Side-chain variants of a minibinder against YdgT

The starting design was a helical minibinder of 91 residues, modelled with its first and third helices against the transcription modulator YdgT from Enterobacterales.

Target sequence: MTVFDYLLKFRKINTLESLEKLFDHLNYSLTNTQEIINMYRAADHRRAELVSGGRLFDPGQVPKSVWHYVQ

Starting binder: MSKKLFVKLLKLARKELLSYAIDNYEADIVPSLEEVEEFVQRVLPKVKKVAGKNISPEELKDFYQIIKGMYYFKMDDFYLGEKFSALLKNQ

Computed backbone of the complex, before any changes:
Amino acid sequence: MTVFDYLLKFRKINTLESLEKLFDHLNYSLTNTQEIINMYRAADHRRAELVSGGRLFDPGQVPKSVWHYVQ
Amino acid sequence: MSKKLFVKLLKLARKELLSYAIDNYEADIVPSLEEVEEFVQRVLPKVKKVAGKNISPEELKDFYQIIKGMYYFKMDDFYLGEKFSALLKNQ
Repeated sequence: MTVFDYLLKFRKINTLESLEKLFDHLNYSLTNTQEIINMYRAADHRRAELVSGGRLFDPGQVPKSVWHYVQ
Repeated sequence: MSKKLFVKLLKLARKELLSYAIDNYEADIVPSLEEVEEFVQRVLPKVKKVAGKNISPEELKDFYQIIKGMYYFKMDDFYLGEKFSALLKNQ
């Protein structure tokens, strides 16, 4: 699965709590290193969207200030 | 290397990216090679310390490329990161 495939999967989730549960499951279940990297990238993008009130950002368009709120 | 170690190192590199790149990254400016190297030089020694003898020189070289790609991704900007990853492969 690509970064974009994981982002679409995460965009079905509307709370940080639910996102972190899916992230932890994928982090446990995935074995391919490139898929783990892709999943990590998509998860952070979705975290940025969720901390911005659920606003969707195109890839590359997350404002720098938003990243201050991502843990 | 084991998956457990890989994930541990990836989490370390992610944490360093969030801390360092937020303070040093301009969202509208393509990062220079010097900025990328500064990030890598902050992270690689920590990776080597955590991994100890459990990372080979070849694996460390591979992880160096992962760290560089993470910085070019700019807080998860996978279009920008893919563009710069291609650039890194071509020099």

Binder helix 1 lay along target I36, I37, Y40 and D44 and reached W67 and H68, while helix 3 met target R41, H45 and a nonpolar patch near the N-terminus. All structures and effects described here were computed, and none was measured in the laboratory. Each mutant was made from, and compared with, the best design up to that point, called the baseline.

1. I22S replaced a helix 1 isoleucine that rested against target W67 and H68 and hydrogen-bonded through its backbone to K64. The edit was predicted to improve binding and was kept. Serine still touched H68 and made its backbone bond there instead. A small polar residue may have suited this pose, although the contacts did not clearly explain the gain.

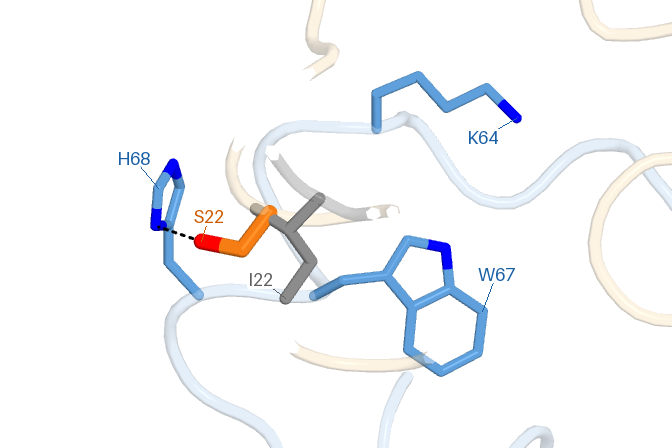
I22S beside target K64, W67 and H68, with the old side chain gray, the new one orange and target residues blue. Each close-up shows one of several predicted models, with close polar atoms joined by dashes; a bond that most other predictions lack is treated as absent in the text.

2. In helix 3, F78L removed a ring that contacted target V3, F4, L7, H45 and P59. This mutant was predicted to impair binding and was set aside. Leucine reached all of these except H45, suggesting that it filled the largely nonpolar patch less completely.

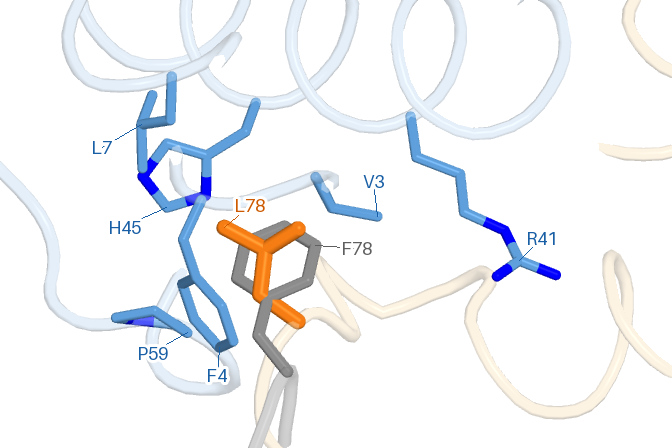
F78L with target V3, F4, L7, R41, H45 and P59.

3. L10I/R14A altered two helix 1 residues: L10 lay against target I37 and Y40, and R14 formed a salt bridge with target D44 and a hydrogen bond to the Q71 backbone. The pair was predicted to impair binding severely and was dropped. The mutant could not be placed reliably on the target. Loss of the salt bridge was a plausible cause, but the two effects could not be separated.

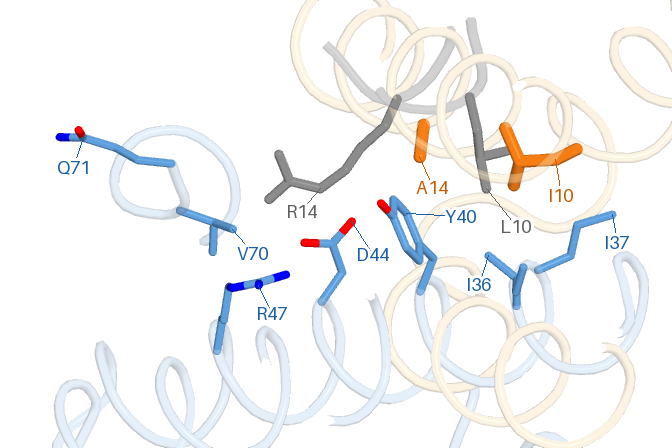
L10I/R14A laid onto the earlier pose, with target I36, I37, Y40, D44, R47, V70 and Q71.

4. F78V put a short, branched residue in place of the ring on the target patch around F4 and P59. Predicted binding was impaired, so phenylalanine stayed. Valine made no lasting target contact, and binder L10 lost touch with target I37. Together with F78L, this suggested that the patch needed a large nonpolar side chain.

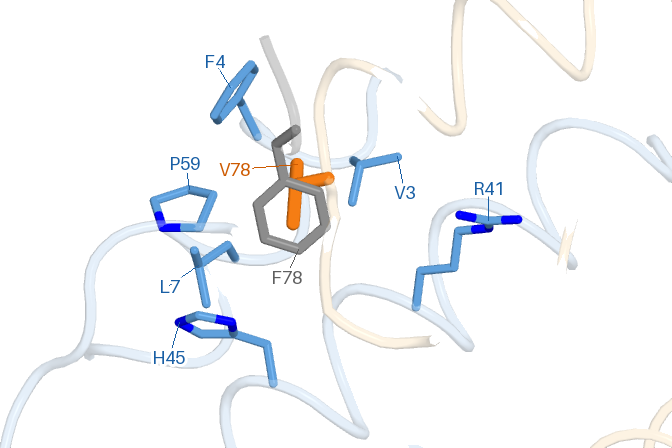
F78V with target V3, F4, L7, R41, H45 and P59.

5. K74Y changed a helix 3 lysine that only grazed target W67. Predicted to improve binding, it entered the baseline. Tyrosine lay against target D44 and W67, hydrogen-bonding to D44 and, through its backbone, to W67. The pose shifted, bringing binder M75 onto target K64 and taking binder F78 off V3 and H45. A broad ring with a polar tip probably suited this mixed acidic and aromatic site.

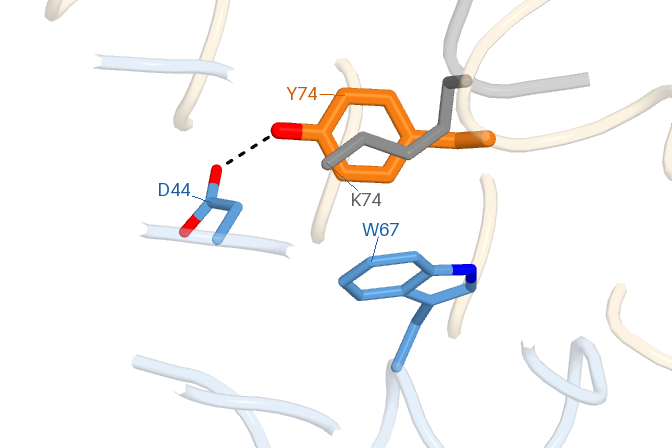
K74Y with target D44 and W67.

6. L10M exchanged the leucine against target I37 and Y40 for an unbranched side chain. The edit was predicted to impair binding and was not retained. Methionine kept both partners, while binder M75 lost target K64. Greater flexibility may have been a cost, but the local contacts offered no explanation.

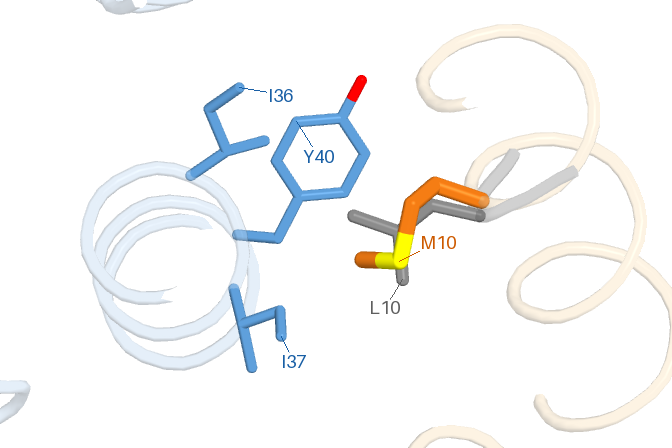
L10M with target I36, I37 and Y40.

7. K3Y/L10I replaced the same leucine and a helix 1 lysine that touched target I36 and hydrogen-bonded to the backbones of N27, Y28 and L30. A large impairment of binding was predicted, and neither edit was kept. In a shifted pose, Y3 touched target L30, T31 and I36 but bonded only to L30, while I10 retained leucine's partners. Fewer hydrogen bonds, isoleucine's lower helix propensity or both may have contributed.

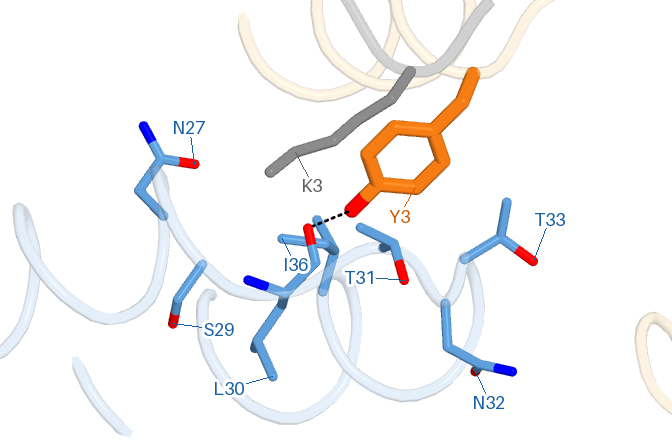
K3Y with target N27, S29, L30, T31, N32, T33 and I36.

8. K3S, made alone, shortened the lysine bonded to that stretch of target backbone. It was predicted to impair binding, leaving the baseline unchanged. Serine touched only target T31, and binder Y74 lost its backbone bond to W67. Lysine's long, charged side chain probably served the carbonyls at the end of the target helix better than a hydroxyl could.

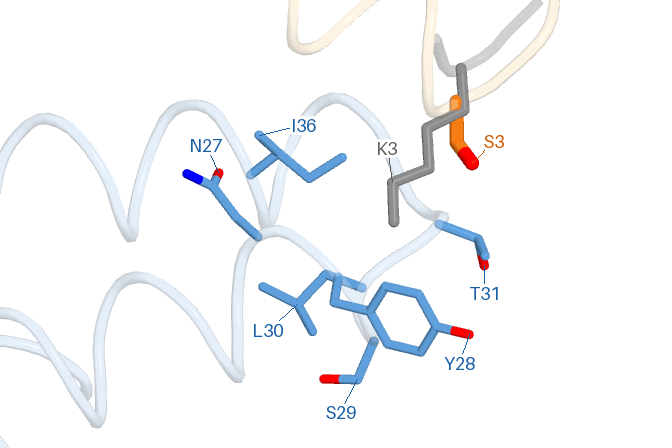
K3S with target N27, Y28, S29, L30, T31 and I36.

9. M75D/L87Q changed the helix 3 methionine against target K64 and a helix 4 leucine with no persistent target contact. The combination was predicted to impair binding and was discarded. D75 formed a salt bridge with K64, Q87 stayed off the interface, and binder L18 lost target V70. The charge pair may not have repaid the lost packing, or L87Q may have disturbed the binder's fold.

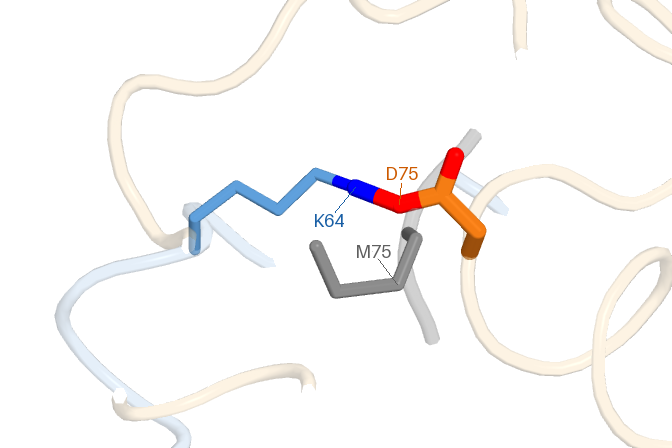
M75D with target K64.

10. S22I restored the starting residue where serine now touched and hydrogen-bonded to target H68. The reversal was predicted to improve binding and was carried forward. Isoleucine covered both W67 and H68, and the pose shifted, bringing binder V7 against target N27 and Y28. Given mutant 1, the preference here apparently depended on context, as K74Y had been added in between.

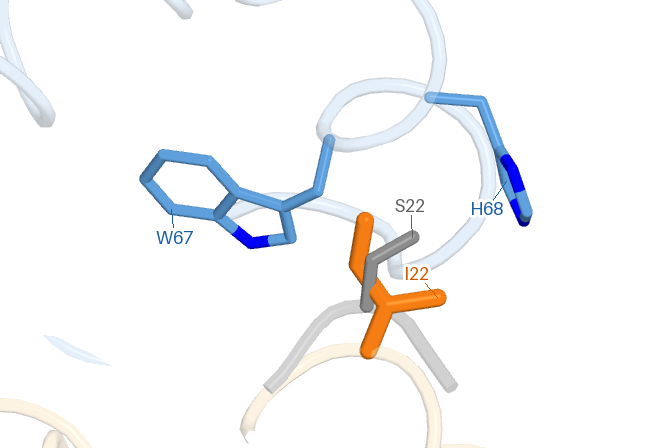
S22I with target W67 and H68, the old binder laid onto the new pose.

11. R14K preserved the charge of an arginine that lay against target Y40, paired with D44 and bonded to the Q71 backbone, close to the like-charged R47. Predicted binding was greatly impaired, and arginine was retained. No dependable pose emerged. Charge alone seemed insufficient, perhaps because lysine lacks the reach and the spread of hydrogen-bond donors that a guanidinium group provides.

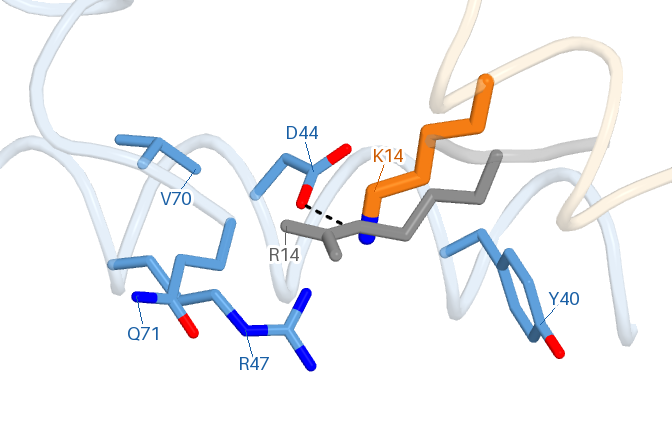
R14K with target Y40, D44, R47, V70 and Q71.

12. F73S removed a helix 3 ring in contact with target V3, I37 and R41. This mutant was predicted to improve binding and became the baseline. Serine made a backbone hydrogen bond to R41, and binder D76 gained a salt bridge with the same arginine. Removing bulk may have given R41 better access to polar partners.

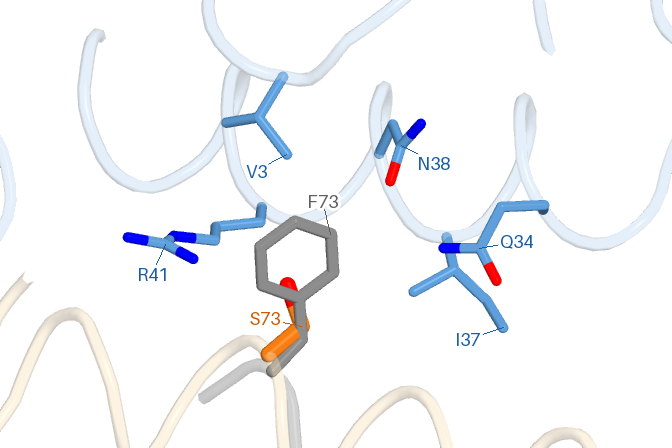
F73S with target V3, Q34, I37, N38 and R41.

13. V7Y/I22S changed the helix 1 valine against target N27 and Y28 and the isoleucine against W67 and H68. Together the edits were predicted to impair binding, and both were dropped. Y7 touched only N27, and S22 made just a hydrogen bond to H68. Packing thinned at both sites, so either could have been responsible.

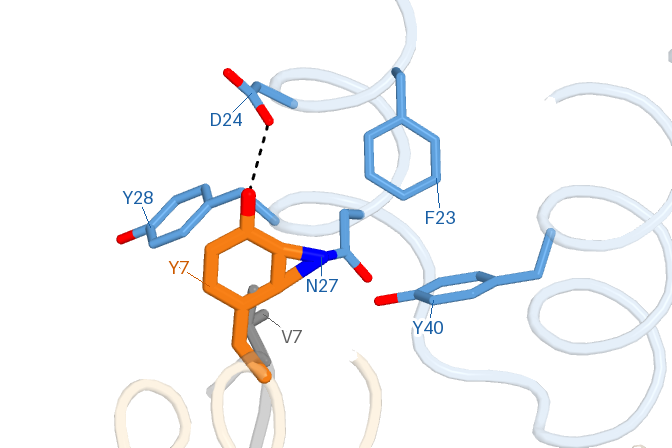
V7Y with target F23, D24, N27, Y28 and Y40.

14. F78M replaced a phenylalanine that by now lay against target W67, with a backbone hydrogen bond to K64. Binding was predicted to be essentially unchanged, and the baseline stood. Methionine reproduced both contacts, suggesting that the ring mattered less here than on the patch it had occupied earlier.

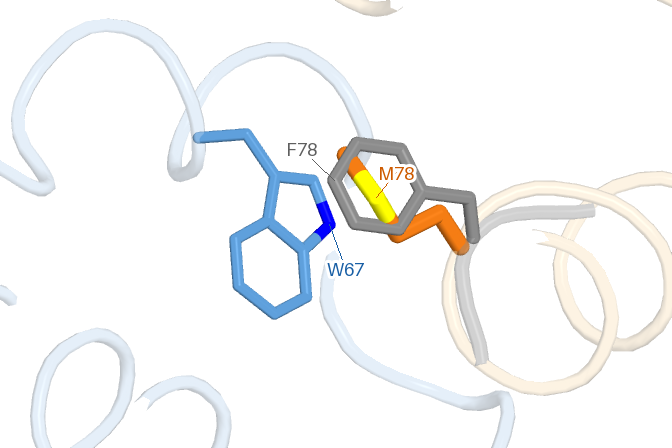
F78M with target W67.

15. M70R/D77A altered two helix 3 residues: M70 rested on target I37 and Y40, while D77 formed a salt bridge with R41 and hydrogen bonds to H45 and the G60 backbone. The pair was predicted to impair binding sharply and was rejected. In a shifted pose, R70 merely brushed target Q34, I37 and R41, and A77 had only a backbone bond to G60. Placing a positive charge near R41 and removing an acidic partner were both plausible causes.

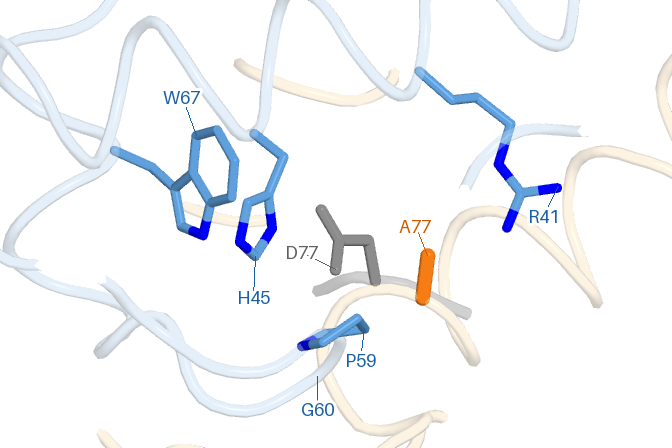
D77A with target R41, H45, P59, G60 and W67.

16. L17S/L80G replaced leucines in helix 1 and a loop, neither in sustained contact with the target. The edits were predicted to improve binding and were adopted. S17 remained off the interface, and G80 lightly touched target P59 and G60. Binder Y25 gained contacts with target K64 and W67, and binder R14 switched its bond from the backbone of Q71 to that of V70. The benefit was probably indirect and could not be assigned to either edit.

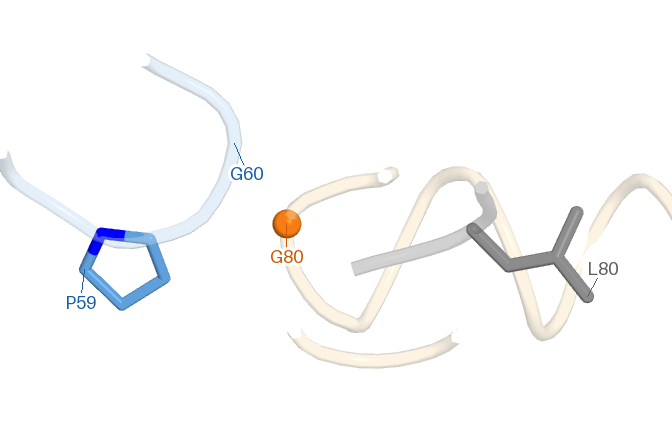
L80G with target P59 and G60, the old binder laid onto the new pose.

The best design overall was mutant 16, which differed from the start by L17S/F73S/K74Y/L80G. It was predicted to bind far better than the start, with a confidently modelled interface.

Final binder: MSKKLFVKLLKLARKESLSYAIDNYEADIVPSLEEVEEFVQRVLPKVKKVAGKNISPEELKDFYQIIKGMYYSYMDDFYGGEKFSALLKNQ

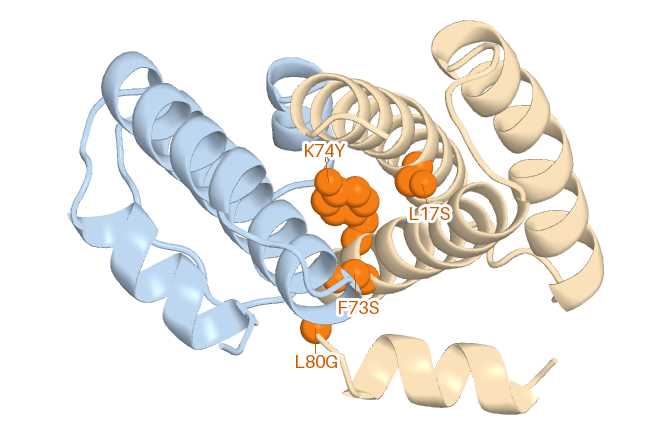
The final complex, with the target pale blue, the binder pale orange and side chains that differ from the start as orange spheres.

On binder helix 1, the predictions favored arginine at 14 to pair with target D44, lysine at 3 to bond to the target backbone around L30, and leucine at 10 against target Y40. Once binder Y74 was present, they also preferred isoleucine at 22, beside target W67. On helix 3, they favored tyrosine at 74 as a second partner for D44, and a small serine at 73 with aspartates at 76 and 77 around target R41. Support for D77 and for the nonpolar binder residues V7 and M70 came only from contacts and paired edits, and for D76 from contacts alone.

The predictions argued against replacing binder R14, even with lysine, shortening K3, substituting methionine at 10, or shrinking F78 while it faced the target's N-terminal patch. They did not consistently reward bulk or an added salt bridge, and a position's preference could change once the pose had moved.